Scientist: The target is a nucleotidyltransferase from Propionibacteriales.

Target sequence: MPHRPEPVAAATDLVRERFPGAQQAWLGGSVVLGGATPMSDLDITVLDATATAHRESLRHQGWPVELFVHTEASIRHFVTRNQVERKPTMARLVARGVALLSGDGGAAVRHYCDEVLRAGPAPLPAEALVGARYALSDLVDDLQAAERGPEGTAIAVETWRRTAELVLDVNGCWRGGGKWLMRELVSLDSDAGTTWAPRLDAGLSAALTGDTVPLREIAEECLALTGGRLWEGFHQAASIDGSS

Starting minibinder: MSREERAWSSYHSGLLALMERYDRARRALRRDPGDGEAAREVASLRARLERQAHVARRVGEETGGPPQETYEILELLLARPDGDEAIAAMRRAR

Co-folded model of the target and the binder:
């Protein structure tokens, strides 16, 4: 394997080469938060008032890099959107990242990101809870009728994911995305003395081998906390404005 | 015990743990107001309990029953400097 510089050194070198006027940059992701593998990349967020906000993927000194270039205004914008989406990606990159440049550049926006992480996701809209109940109720029915195979696998995975998300919503937690979904659920279990994460893991495993009962029971327990199954009387206005 | 009763008992047990952490943290902060770690923990736990109260209120408005009781207990905790009454009520509810 070619020798690679340490993550902070490589990230700092890239920022200084590409963004000499940047106010600050942060290195995030598994290389600073833990759980790094040989396949891990450098997640680098750059604060540069003169740049056009964008994202790019590149290689630098043997490292795969995800580069997020932002102004203070664009960081604040995405943090607000992330609160609504319940996935604090931007705030985590900034507040939990390692600062790469000396000085106090970006301190105000980093403080804001940290405040948002502590404050938690935006209040859950009334229609979001109703929609989640309906979607999960439908998946539980689908899972009960499912046969082993590609469709049954997809239903089981979606039931598992939606149950985890609804548990986090009911408990006022961030959802997270990707692997963060389970990290957030494990954190909830630790805080509350519950076992949602291992139960969902075992329930998904059983469903994939043909026994959907454990996963369906976990989903039904979650649904009970939201008012129970929902089918008759469901109504939802369509959203077609293109917002994400 | 029914599925609903198990779900609520488990949920209330988890809330009780968080309420006890919150009450301990705010008592620690009162003893040492300069404890930054305690201040951050109090703010974080309060925000989380407020979000859980919001969900409980929403579900209670639709269904009544246990969610309404949950909301009332959490509001009592959040309104008082001392959690003894709310914690006792949550212990009875689980």

Colleague: The structures and outcomes here are a model's predictions, plausible but never measured.

Scientist: In the first round, A47K/R51Q, the binder's Ala47 rests on target Ala119, while Arg51 hydrogen-bonds to the backbone of target Ala119 and Gly172 and lies along Gly120 and Pro121. Would I regret ordering it?

Colleague: Probably; predicted binding gets much worse, with no reliable placement. Lysine may crowd Ala119, and glutamine may fall short of arginine's backbone partners.

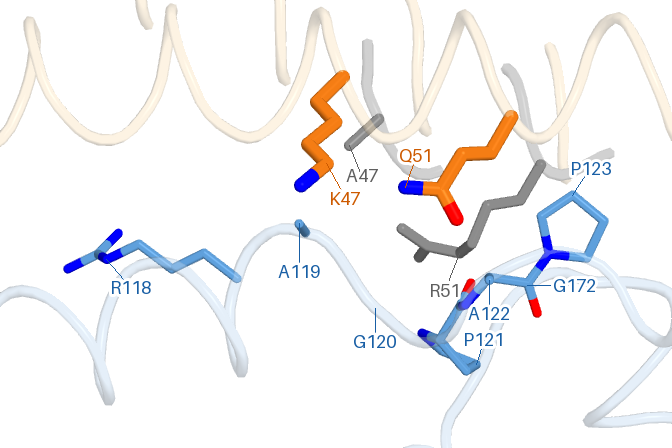
R51Q and A47K near target Ala119, Pro121 and Gly172, with old side chains gray, new ones orange and target residues blue. Throughout, dashed lines are the polar contacts of just the one model drawn; only those that persist from model to model count as bonds in the text.

Scientist: E4R/S10D changes binder residues that only graze target Ala224 and Thr194. Gain, loss or neutral?

Colleague: A large predicted loss, with no settled binding mode. Such faint contacts don't explain it.

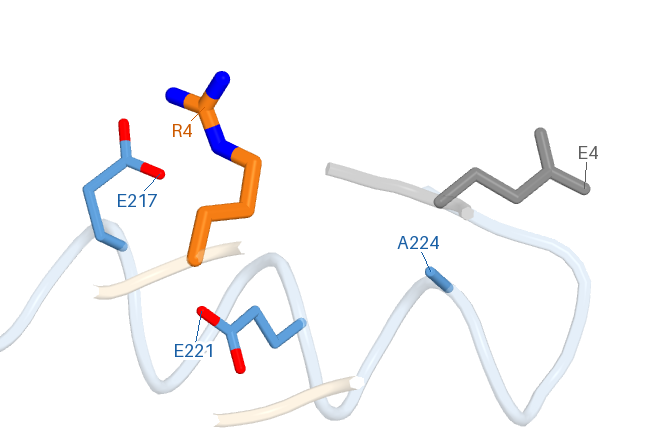
E4R near target Glu217, Glu221 and Ala224.

Scientist: Take R3N/R6K. Binder Arg3 forms a salt bridge with target Glu217 and lies against Glu220 and Glu221; Arg6 skims Glu217 and Glu221. Stronger or weaker?

Colleague: Much weaker, the model predicts, and it cannot place the binder convincingly. Asparagine probably lacks the reach and charge this acidic helix favors, though lysine may contribute.

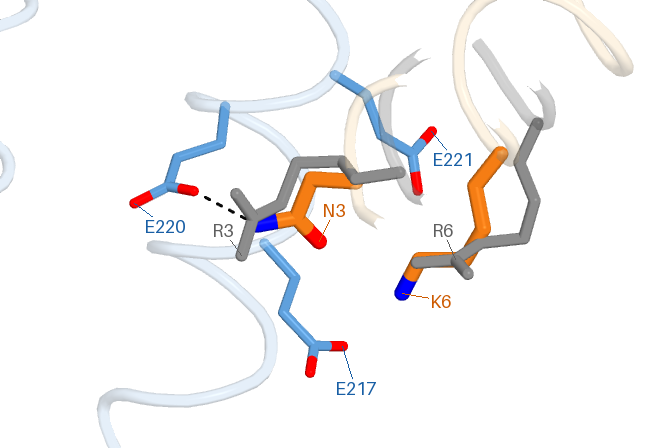
R3N and R6K near target Glu217, Glu220 and Glu221.

Scientist: S13A/R51K changes binder Ser13, which brushes target Ala192, and the backbone-binding Arg51. Would I regret this one?

Colleague: Probably; predicted binding worsens. Ala13 stays peripheral. Lys51 bonds to the target backbone at Ala119 and Gly120 but loses Gly172, and binder His54 loses its bond to target Leu124. Arginine's broad, flat tip seems better at bridging the two loops.

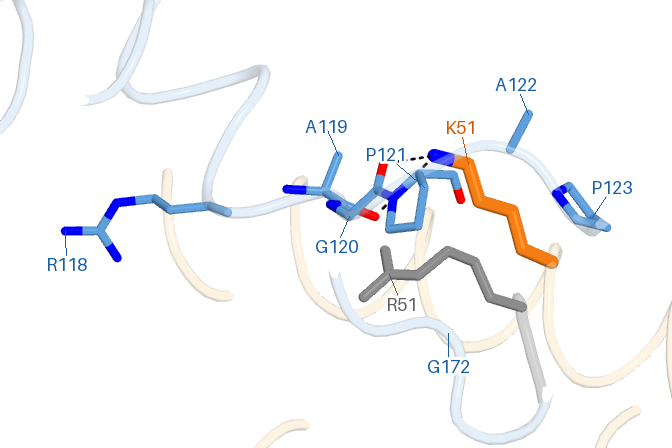
R51K near target Ala119, Gly120 and Gly172.

Scientist: R51K/T63N pairs that lysine with a change at binder Thr63, at the fringe near target Gly227. How would you label it?

Colleague: A large predicted loss, without a credible pose. Losing Arg51 is again suspect, and T63N may compound it.

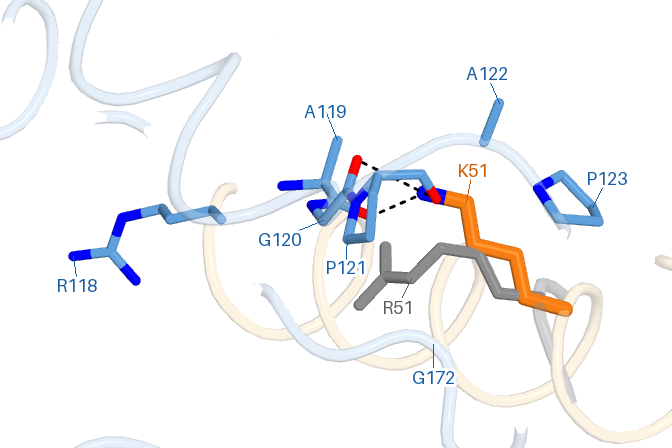
R51K beside target Ala119, Pro121 and Gly172.

Scientist: E4L/R6L replaces the binder's light contacts with target Ala224, Glu217 and Glu221. Stronger or weaker?

Colleague: Far weaker in the prediction, with no dependable docking. Leucines may suit this charged edge poorly, but the contacts say little.

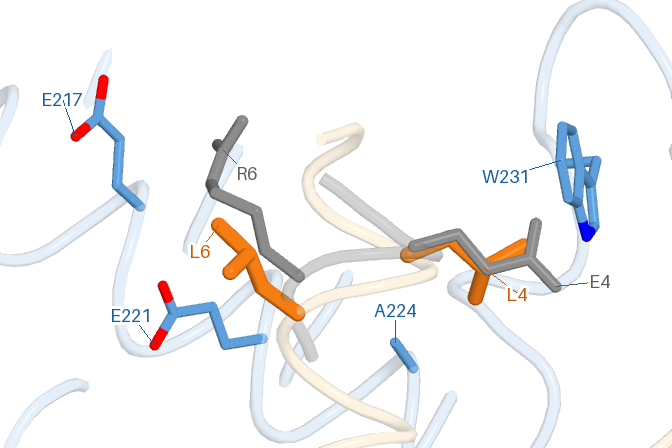
R6L and E4L near target Glu217, Glu221 and Ala224.

Scientist: In R40E/R58E, binder Arg40 sits against target Arg118, and Arg58 against Ala126. Is that an order I'd regret?

Colleague: Probably; predicted binding falls sharply and the placement becomes uncertain. Glutamate might seem suited to Arg118, but added negative charge could be unwelcome on a target with so many acidic residues.

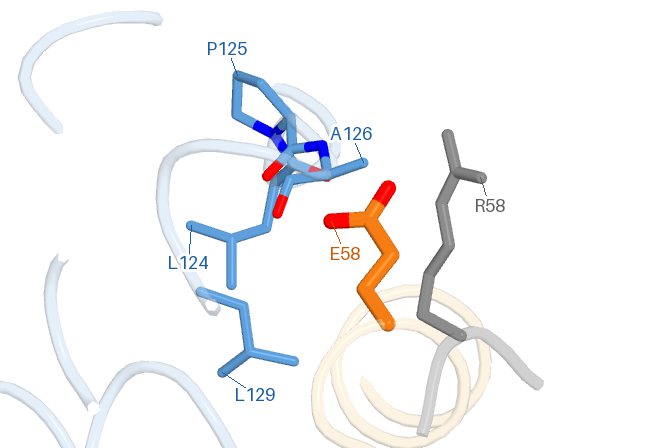
R58E overlaid on the starting pose, near target Leu124, Ala126 and Leu129.

Scientist: S13A/Q52M revisits binder Ser13, near target Ala192, and changes Gln52, which hydrogen-bonds to and leans on target Asn171. Gain, loss or neutral?

Colleague: A predicted gain, so this becomes the working design. Ala13 has no lasting contact, and Met52 lies against Asn171 without the hydrogen bond. Binder Tyr11 and Leu18 lose touch with target Asn171 and Asp191. A flexible nonpolar chain may fit here better, though neither mutation appears alone.

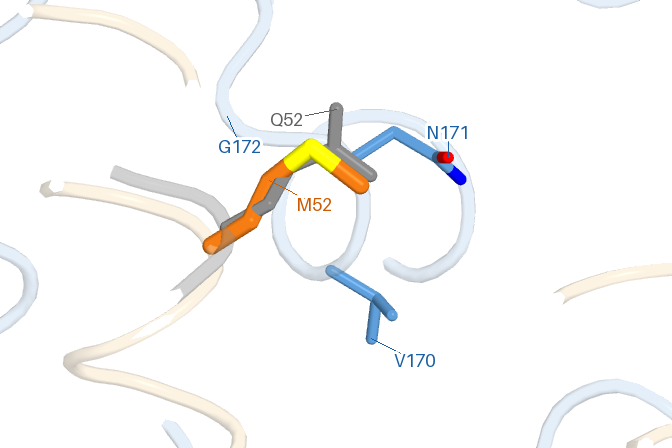
Q52M near target Val170, Asn171 and Gly172.

Scientist: From there, A7L/V55P. Binder Ala7 nestles against target Glu221 and Leu225, and Val55 against Val170. Stronger or weaker?

Colleague: Predicted to be much weaker, with no trustworthy pose. Proline likely disrupts the binder's second helix, and leucine may overfill alanine's space.

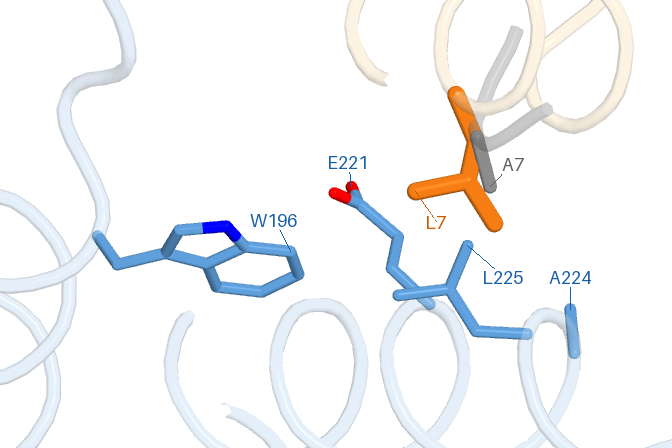
A7L near target Glu221, Ala224 and Leu225.

Scientist: A7L/R48L changes Ala7 again, plus binder Arg48, which bonds to the backbone of target Asn171 and forms a salt bridge with Asp191. Would I regret it?

Colleague: Probably; predicted binding is far worse. The binder adopts a different pose, with Leu7 on target Val157 and Leu204, and Leu48 on Ile155. Leucine can make neither of Arg48's polar bonds, which may help explain the move.

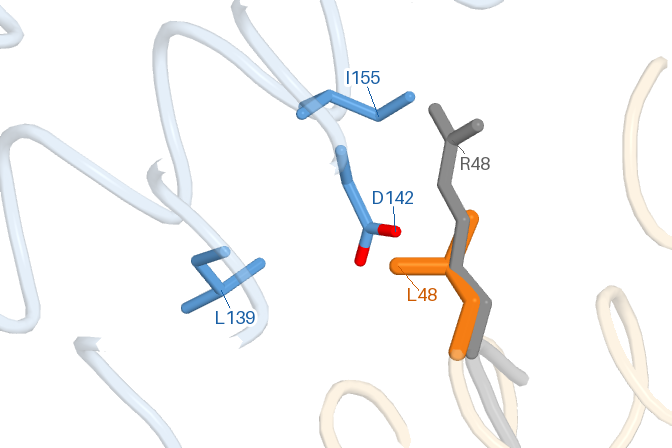
R48L near target Leu139, Asp142 and Ile155, with the two binders overlaid.

Scientist: R51D/M52I replaces the binder's Arg51, spanning the target loops, and Met52, on target Asn171. Which label?

Colleague: Loss, and a large one in the model, which finds no clear placement. Short, negative aspartate cannot donate arginine's hydrogen bonds to the backbone. Isoleucine's share is unknown.

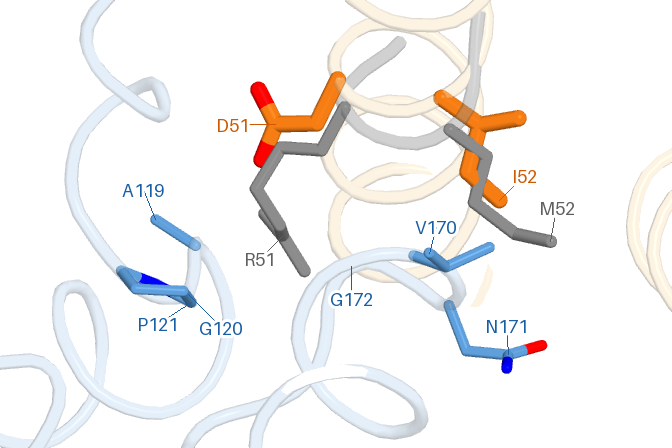
R51D and M52I overlaid on the working design's pose, near target Ala119, Asn171 and Gly172.

Scientist: In E4N/S44R, binder Glu4 grazes target Ala224, while Ser44 touches Arg118 and bonds to its backbone. Stronger or weaker?

Colleague: Neither; predicted binding is about equal, so the working design stays. Asn4 still grazes Ala224. Arg44 trades the Arg118 contacts for a salt bridge with target Asp191, perhaps an even exchange.

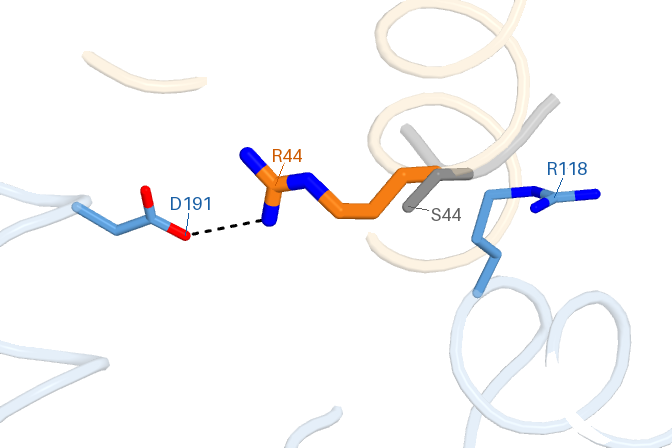
S44R near target Arg118 and Asp191.

Scientist: Now H54N/R58L. Binder His54 bonds to the backbone of target Leu124, and Arg58 rests on Ala126. Would I regret ordering it?

Colleague: No, it improves predicted binding, and both mutations join the working design. Leu58 covers target Ala126 and Leu129, binder Val55 reaches Leu124, and Asn54 makes no consistent contact in this prediction. That nonpolar patch plausibly prefers leucine to a charged residue, though the credit can't be divided.

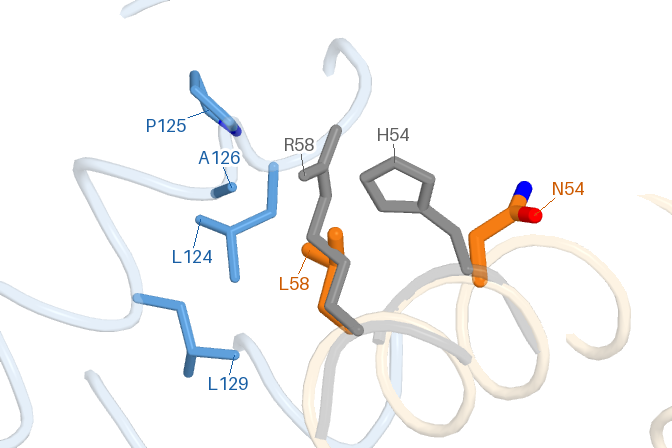
R58L and H54N near target Leu124, Ala126 and Leu129.

Scientist: P66Q/P67A replaces prolines in the binder's third helix, neither in steady contact with the target. Gain, loss or neutral?

Colleague: A predicted gain, and both carry forward. The new residues also stay clear of the target, but binder Tyr11 gains a hydrogen bond to the backbone of target Val170. Removing the prolines may let the helices settle differently; direct contacts don't explain it.

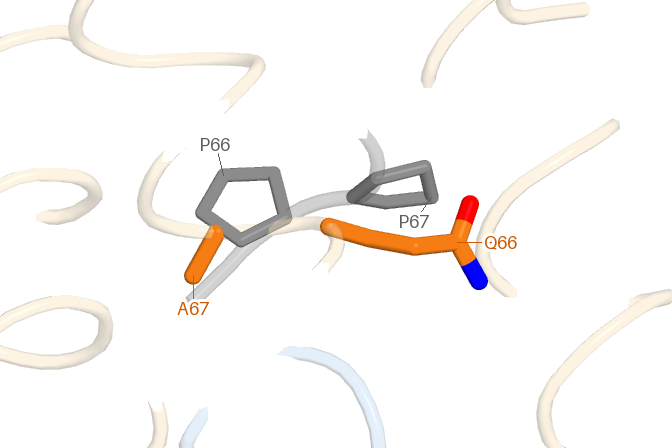
P66Q and P67A, with no target residue close enough to draw.

Scientist: Consider W8Q/N54Y. Binder Trp8 lies on target Leu225, and in the current working design Asn54 does bond to the backbone of target Leu124. Stronger or weaker?

Colleague: Weaker, as predicted. Tyr54 keeps that bond and presses against target Pro123 and Leu124, but Gln8 only skims Ala224 and Leu225. Binder Ala7 loses Leu225, and Arg3 loses its salt bridge. Despite added contacts around target Asp191, losing tryptophan's broad surface probably loosens the first helix.

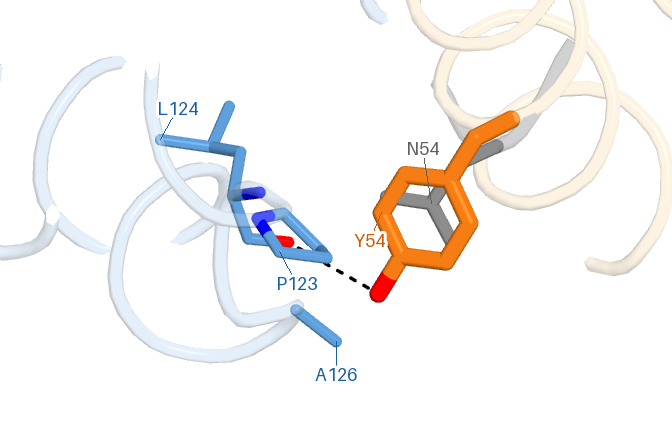
N54Y near target Pro123, Leu124 and Ala126.

Scientist: W8E/N54H changes the same binder residues, on target Leu225 and Leu124. Would I regret that?

Colleague: Probably; predicted binding drops. His54 keeps the backbone bond and rests on Pro123 and Leu124, while Glu8 scarcely reaches Leu225, and binder Tyr11 loses its bond to target Val170. Both rounds point toward Trp8 mattering, though both also put a ring at position 54.

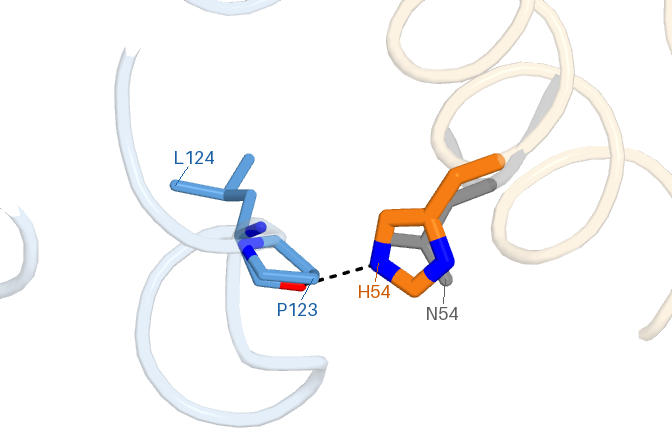
N54H near target Pro123 and Leu124.

Scientist: R3N/L58G replaces binder Arg3, on target Glu217, Glu220 and Glu221, and Leu58, on Ala126 and Leu129. How would you label it?

Colleague: A predicted loss. Asn3 only brushes the glutamates, and Gly58 loses steady contact. Giving up both a salt bridge and nonpolar packing likely costs grip, and glycine may also weaken the helix.

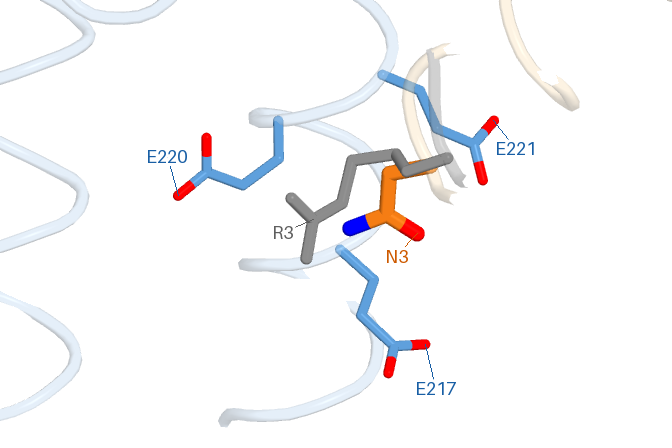
R3N near target Glu217, Glu220 and Glu221.

Scientist: Which design comes out best, and what does this target want?

Colleague: The one carrying S13A/Q52M/H54N/R58L/P66Q/P67A, predicted to bind far better than the start, with a confidently modelled interface.

Final sequence: MSREERAWSSYHAGLLALMERYDRARRALRRDPGDGEAAREVASLRARLERMANVARLVGEETGGQAQETYEILELLLARPDGDEAIAAMRRAR

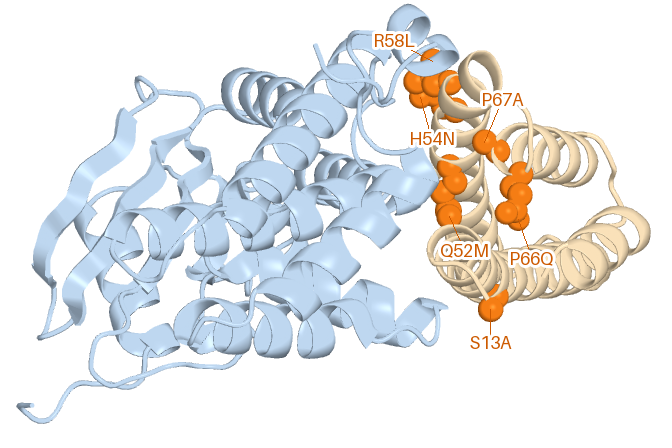
The final complex, with the target pale blue, the binder pale orange and side chains that differ from the start as orange spheres.

Colleague: Mutations come in pairs, so individual preferences are inferences. The predictions favor binder arginines at 51, bridging the target backbone at Ala119 and Gly172; at 48, reaching Asn171 and Asp191; and at 3, facing Glu217. Binder Arg21 also pairs with Asp191.

They favor nonpolar packing between these anchors: binder Trp8 and small Ala7 on target Leu225, Tyr11 and Val55 on Val170, small Ala47 on Ala119, Met52 on Asn171, and Leu58 on Ala126 and Leu129. Binder Asn54 suffices for the target's Leu124 backbone, and the binder fares better without prolines at 66 and 67.

They argue against replacing Arg51, even with lysine, enlarging Ala7 or Ala47, trading Trp8 for a polar residue, adding acidic side chains along the interface, or putting proline or glycine into the second helix's contact face.